The target was a bacterial prephenate dehydratase, an enzyme of phenylalanine biosynthesis, represented by a sequence that may cover only part of the protein.

Target sequence: MAKKKKLSIAIQGIATSFHEVAALTYFNEPIDTIECLSFHRLCESLKNGEADYAVMAIENSIAGSILPNYFLLQEYHFSIIGELYLPIHMHLLTLPGVKLSEITTIESHPMAIRQCAEYLHALKNVEIRESDDTALSAKRVKEMKLKTTAAIANEHAAKKYGLQILEKRIETHKKNFTRFLVLTKRSHDKKESNKASLSFEVANEVGSLADALMTFKNNSINLTKIQSIPIIGKPSEYSIHIDVEWKRRKQYDDAMHQVLLQVKNLNVLGEYKKGKIEYK

The starting binder was a helical miniprotein of 70 residues: DEELYEFFELISEVLQLAAEIGDEEEAFEIQEKLMDILKELQNGERTLEEAIEAVRELLEEAEEIAEDHQ

Backbone model:
């Protein structure tokens, strides 16, 4: 008896991580996840065929670009087939029945701690501890039955580990989103796209960058991201990652024809449908 | 070098804020000012250091506009 093969999705992190939530949200079908210890391992699992797709965080609205992952995009040459924005909600999680006055330690990932700084600074007599993962902190509170430790993690971790949400939404900035890219080795249908991720090279000058950006603007192309990535072994040369959106395909095609003449080594990393930021 | 990294990071922040501005006309103006700075840098009318400072000022303008629409 053969089971229908599920899609295998490489992610960074463990169950209830934001990467797992992103994968489950994007792929509206049954999936199996491949939990990777690092983004490099995530890319290797896609390259060697262990995974059908990868979901990789690339930027956060508060913390900015995840620069190492732009290097990985340049190194591995995967196709970007989609994106999604995941709202990042952080809660103070404890064992059931614990009161805030009983908490002496709060534990989470350094990124989560930084994003909750105003809440944490208002607390007195509480030690802040860093961990490798928000979901791991929640798991530790549950499994070690830590009555005086709280974790900062998402609602999925609270549900999975049976923790109470002592304080909801303790992140300082409420408009907090992480953008994830969906990667594959496979080609896909580009005909319904309205967004692209591109790269090209600039030398020790910004002239060709300015020309390219003006060309996109003059063709009514919306620019949503630019990121420089140094080229190893070529000092003062940079690979430029740029994200662009269009209303009509012709606008994009016309812009690309012109930019091809203006920049060196123009590559299309992917053409896809742009994601939306949705609050729940 | 470090100045180029800073410059590109500032540009990215301006573009991100412009995308978050709800008024299309105001967002367009921010993007046009950015393009002017880049063109002046390309033409040698500004040094990289001057362009960085100009983009910082534009970022502050964009932040103020984004706050007014919240």

The site on the target comprised a helix running from Val206 to Lys217, a strand from Asn222 to Ser228, and nearby segments around Ser61, Lys175, Tyr238 and Tyr279. All structures and effects on binding described here came from computation, not from experiment. The starting binder, which served as the first working design, could not be placed on the target with confidence.

In the first trial, the binder was altered by serine in place of Asp1, and its predicted grip stayed about as it was. Removing this N-terminal carboxylate left the binding mode unresolved, and the change was not kept.

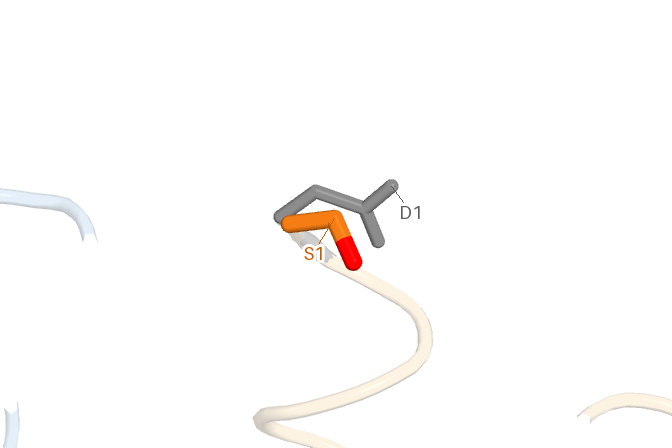
Serine in place of Asp1, with the old binder laid onto the new pose and no target residue near enough to draw; in close-ups, old side chains are gray, new ones orange and target residues blue. The close-ups each come from a single predicted structure, whose polar contacts are dashed; some don't hold up in repeat predictions, and the text doesn't count them.

The variant with aspartate in place of Gln16 was predicted to bind about equally well. It too lacked a reliable placement, so it revealed little about this position in the first helix and was set aside.

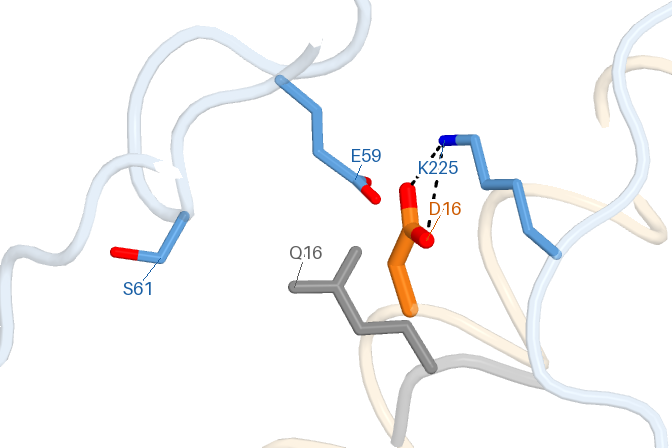
Aspartate in place of Gln16, with target Glu59, Ser61 and Lys225.

With isoleucine in place of Phe8, modelled recognition of the target was better. A defined pose emerged, in which Ile8 of the first helix rested against target Leu209, Ile226 and Ser228. A compact, branched side chain probably suited this largely nonpolar patch between helix and strand better than an aromatic ring. This variant became the working design.

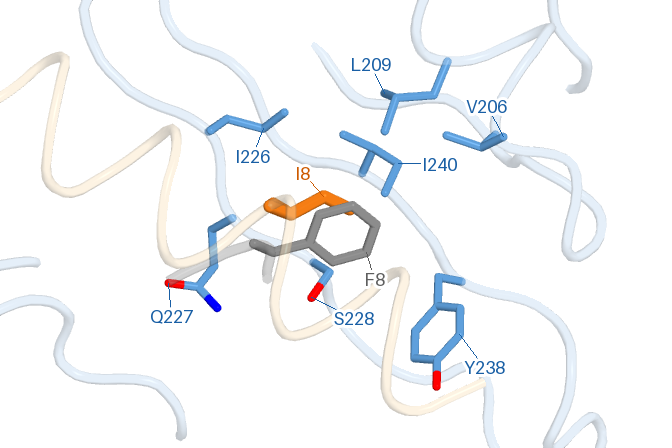
Isoleucine in place of Phe8, with target residues including Leu209, Ile226 and Ser228.

Serine in place of Gln42, in the second helix, had no appreciable effect on expected affinity. Both side chains hydrogen-bonded to target Asp211, suggesting that a short hydroxyl could do the work of the longer amide. Glutamine was retained.

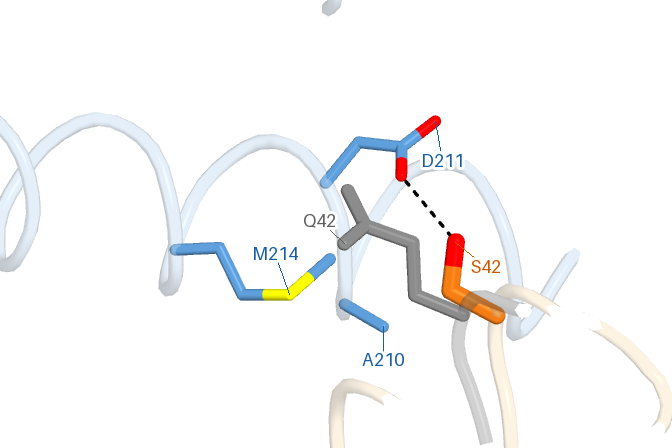
Serine in place of Gln42, with target Ala210, Asp211 and Met214.

Putting proline in place of Gln16 loosened the predicted grip. Glutamine had formed a hydrogen bond to the backbone of target Ser61, whereas the proline variant had no dependable pose. Proline cannot supply that bond and also tends to disrupt helices, and either may explain the loss. The change was discarded.

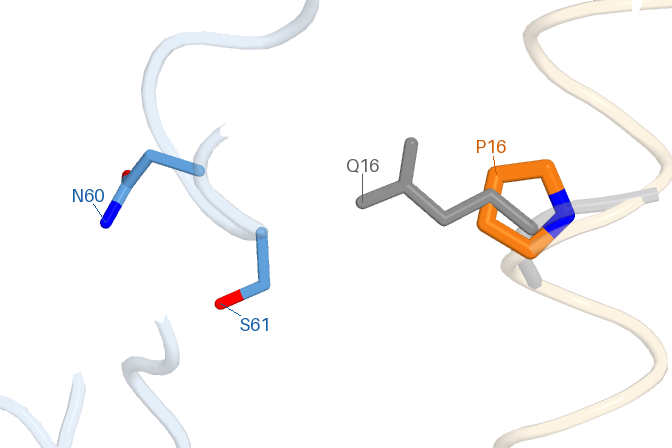
Proline in place of Gln16, with target Asn60 and Ser61.

The variant with leucine in place of Gln31 bound worse in the prediction and was also dropped. Glutamine, in the second helix, had only grazed target Lys217 and Asn222, yet with leucine the placement became uncertain. A nonpolar side chain may have been poorly suited to these polar neighbours.

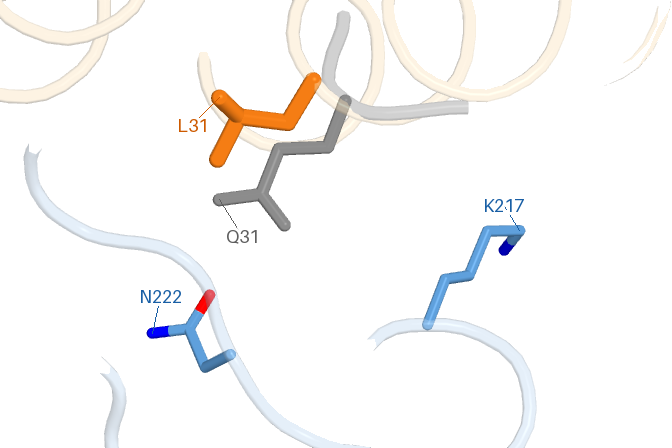
Leucine in place of Gln31, with target Lys217 and Asn222.

With lysine in place of Gln31, predicted recognition was far better. The marginal contact gave way to hydrogen bonds with target Asn222 and the backbone of Leu223, which lysine's long, flexible chain and terminal ammonium group were apparently well placed to reach. Elsewhere, binder Leu15 now packed against Lys225, Met35 met Leu223, and Gln16 bonded to the backbone of Asn60, suggesting that both helices had settled more closely. Lys31 joined Ile8 in the working design.

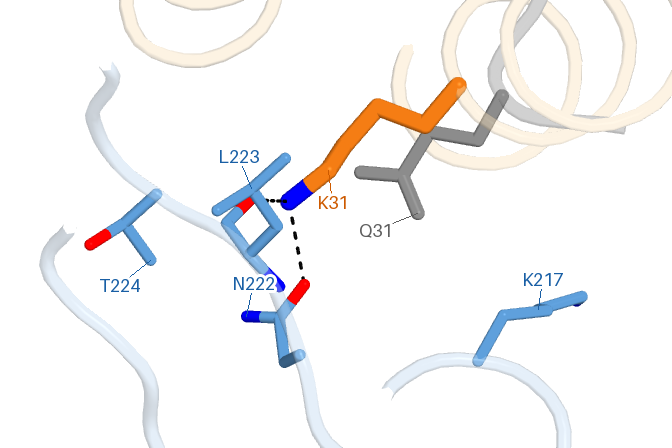
Lysine in place of Gln31, with target Lys217, Asn222, Leu223 and Thr224.

Leucine in place of Glu9, together with arginine in place of Lys31, was detrimental to computed affinity. Glu9 of the first helix had hydrogen-bonded to target Gln227, while leucine found no lasting partner. Arginine kept the positive charge but lost the bonds of lysine, only brushing Asn222, Leu223 and Thr224. New packing of binder Leu38 against Met214 evidently did not compensate. Either change could have been responsible, and neither was kept.

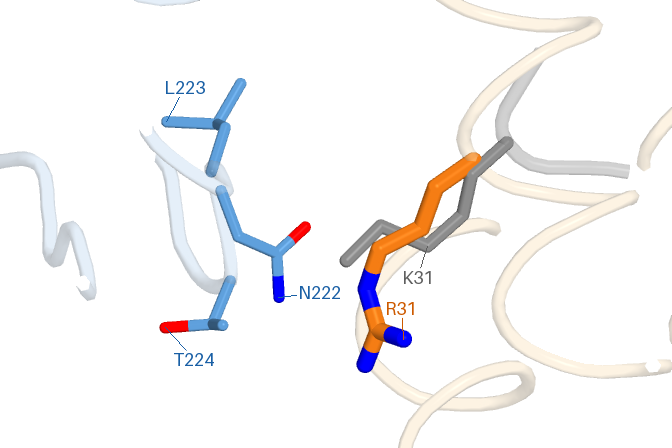
Arginine in place of Lys31, with target Asn222, Leu223 and Thr224.

The first helix was next altered by valine in place of Leu4 and phenylalanine in place of Leu15, which weakened its modelled hold. Val4 preserved contact with target Asn204 and Val206 and added Glu205. Phe15 still met Leu223 but exchanged Thr224 and Lys225 for Ile226. Meanwhile, binder Ile8 lost Ile226 and Ser228, and Glu9 lost its bond to Gln227. The larger ring may have displaced the helix from the strand, although neither change was tested alone. The pair was rejected.

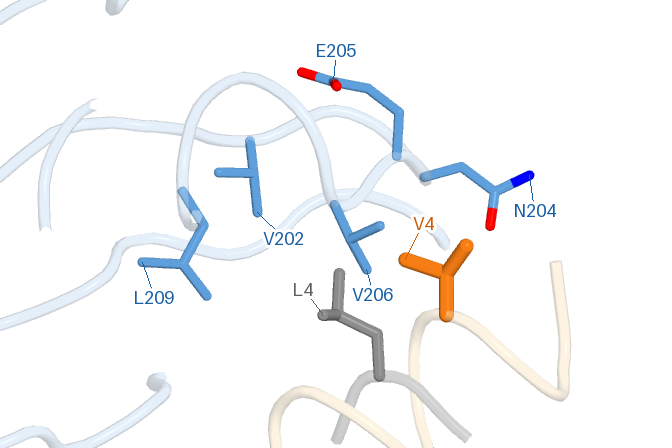
Valine in place of Leu4, with target residues including Asn204, Glu205 and Val206.

The variant with isoleucine in place of Leu4 was expected to bind about as well as the working design. Like valine, isoleucine kept target Asn204 and Val206 and added Glu205. The position thus seemed to tolerate a β-branched side chain without profiting from it, and leucine stayed.

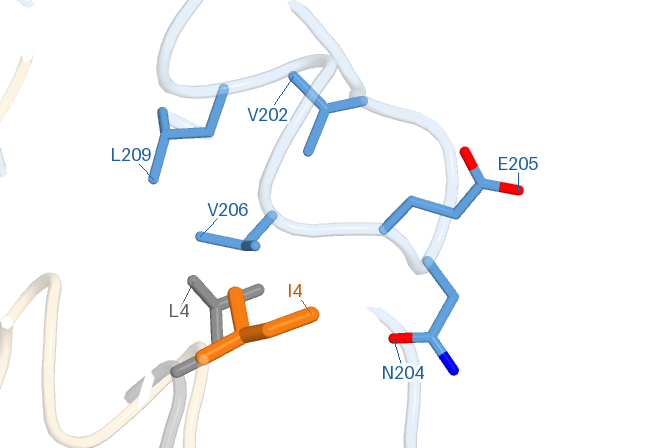
Isoleucine in place of Leu4, with target residues including Asn204, Glu205 and Val206.

With leucine in place of Gln16, computed recognition was poorer. Leucine lay against target Ser61 but could not reproduce the hydrogen bonds from glutamine to the backbone of Asn60 and Ser61. Together with the proline result, this suggested that the posed binder benefited from a polar partner for that backbone. Gln16 remained.

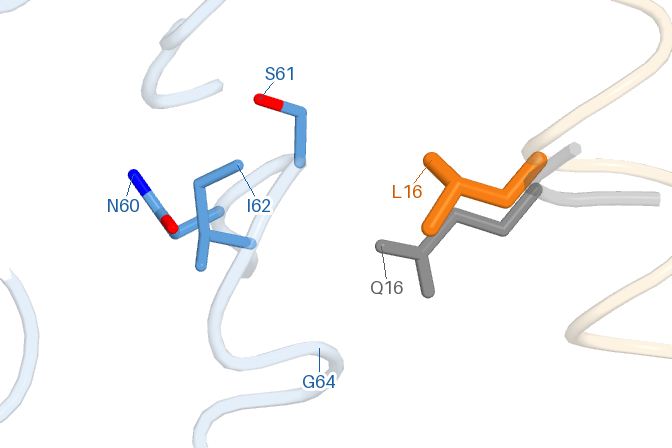
Leucine in place of Gln16, with target Asn60, Ser61, Ile62 and Gly64.

Leucine in place of Phe7, in the first helix, made little difference to predicted affinity and was not adopted. Packing against target Val206 dwindled to a slight touch and binder Gln16 lost its bond to Asn60, while Gln42 gained contact with Ala210. The ring at position 7 therefore appeared dispensable.

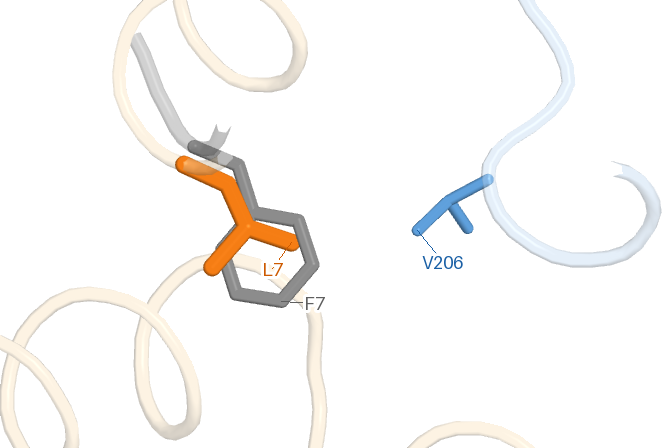
Leucine in place of Phe7, with target Val206.

The binder then received isoleucine in place of Ala19 and glutamine in place of Glu20, and its predicted grip tightened. These first-helix positions had made only glancing contact with target Tyr279 and Ser61, respectively. Ile19 now hydrogen-bonded to Tyr279 through its own backbone, and Gln20 packed against Ser61 and bonded to its backbone, although Gln16 lost its bond to Asn60. An amide can donate a hydrogen bond where a charged carboxylate cannot, which may have helped, but the contributions of the two changes were not separated. Both entered the working design.

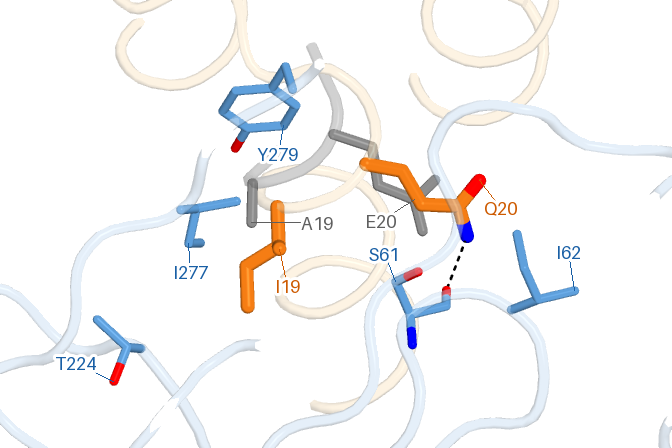
Isoleucine in place of Ala19 and glutamine in place of Glu20, with target residues including Ser61 and Tyr279.

The variant with leucine in place of Asp1 and tyrosine in place of Gln42 was predicted to bind far worse. Leu1 packed against target Ser236 and Tyr238, which aspartate had scarcely reached. Tyr42 lay against Ala210, Asp211 and Met214 but lost the hydrogen bond to Asp211 that glutamine and serine had each made. Binder Gln20 also lost its bond to Ser61. Added nonpolar contact seemed a poor exchange for these polar links, though the loss could not be assigned to either change. Both were discarded.

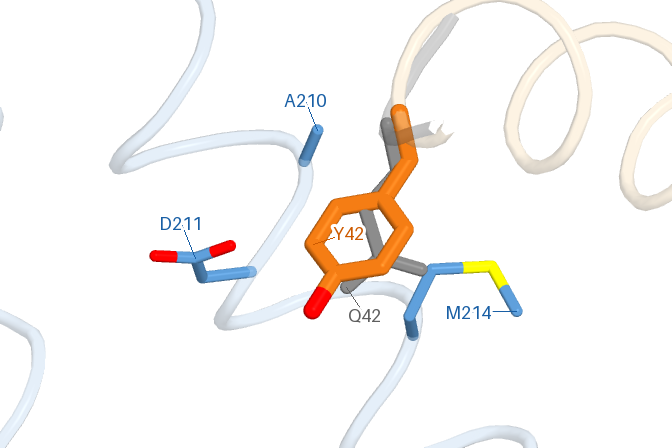
Tyrosine in place of Gln42, with target Ala210, Asp211 and Met214.

With glutamine in place of Lys31, restoring the original residue, modelled recognition was far poorer. The hydrogen bonds to target Asn222 and the Leu223 backbone were reduced to faint contacts. This single change showed that the prediction still depended heavily on lysine after the additions at positions 19 and 20, and Lys31 was retained.

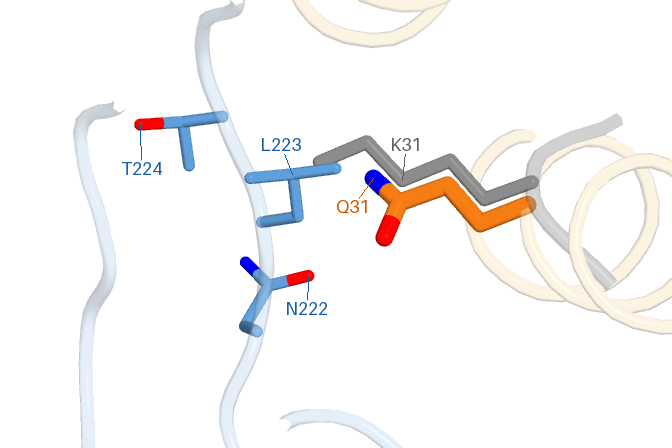
Glutamine in place of Lys31, with target Asn222, Leu223 and Thr224.

Serine in place of Asp1, now tested in a binder with a defined pose, left expected affinity essentially unchanged. Aspartate had lain loosely beside target Asn204, Ser236 and Tyr238, while serine bonded to Asn204 through its backbone. A bond at a chain end, where mobility is usually high, may be worth little, and the change was not taken up.

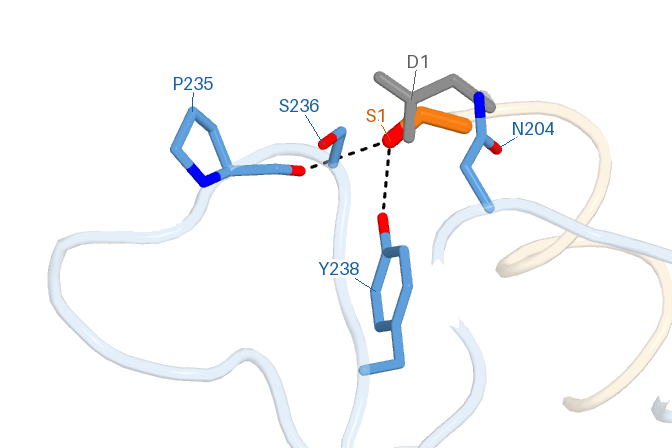
Serine in place of Asp1, with target Asn204, Pro235, Ser236 and Tyr238.

Introducing tryptophan in place of Tyr5 and asparagine in place of Gln70 kept the predicted grip about the same. Either aromatic ring in the first helix packed against target Ser228 and Tyr238. Either C-terminal amide bonded to the backbone of Lys174, with asparagine also meeting His173. These conservative changes preserved the existing contacts without evident benefit and were not kept.

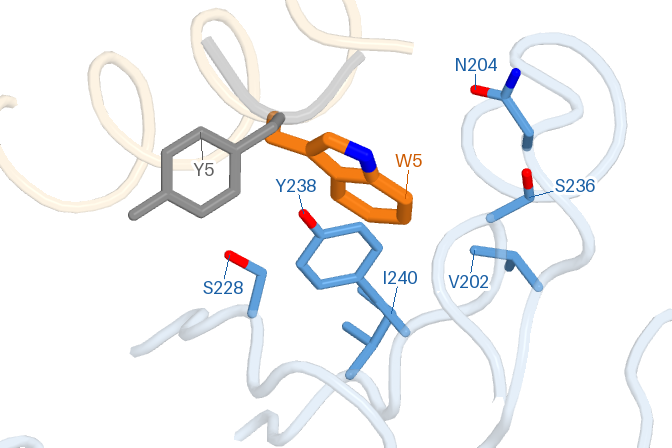
Tryptophan in place of Tyr5, with target residues including Ser228 and Tyr238.

The best design overall carried isoleucine in place of Phe8, isoleucine in place of Ala19, glutamine in place of Glu20 and lysine in place of Gln31. It had a confidently modelled interface and was predicted to bind far better than the starting binder.

Final sequence: DEELYEFIELISEVLQLAIQIGDEEEAFEIKEKLMDILKELQNGERTLEEAIEAVRELLEEAEEIAEDHQ

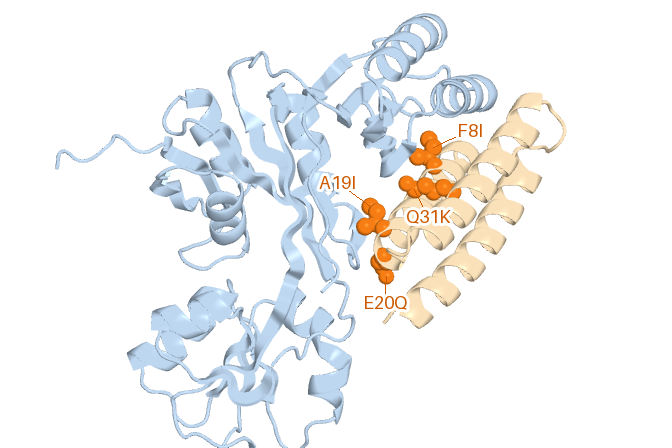
The final complex, with the target pale blue, the binder pale orange and side chains that differ from the start shown as orange spheres.

Taken together, the predictions favoured a binder with aliphatic side chains against the target's helix and strand, bordered by well-placed hydrogen bonds. The clearest preferences were isoleucine at binder position 8, against target Leu209 and Ile226, and lysine at 31, reaching Asn222 and the Leu223 backbone. Glutamine at 16 and the pairing of Ile19 with Gln20 were favoured for engaging Ser61 and Tyr279. The modelled interface also drew on binder Leu15 along the strand, Glu9 bonding to Gln227, and a polar residue at 42 facing Asp211. Untested support came from binder Ile11 and Ser12 at Ile226, Met35 at Leu223, Leu38 at Leu213, and a salt bridge from Glu32 to Lys217. Positions 1, 4, 5, 7 and 70 tolerated modest changes without gain. The predictions argued against phenylalanine at 8, proline or leucine at 16, and glutamine or leucine at 31. Less certainly, since they were tried only in pairs, they also disfavoured leucine at 9, arginine at 31 and aromatic rings at 15 and 42.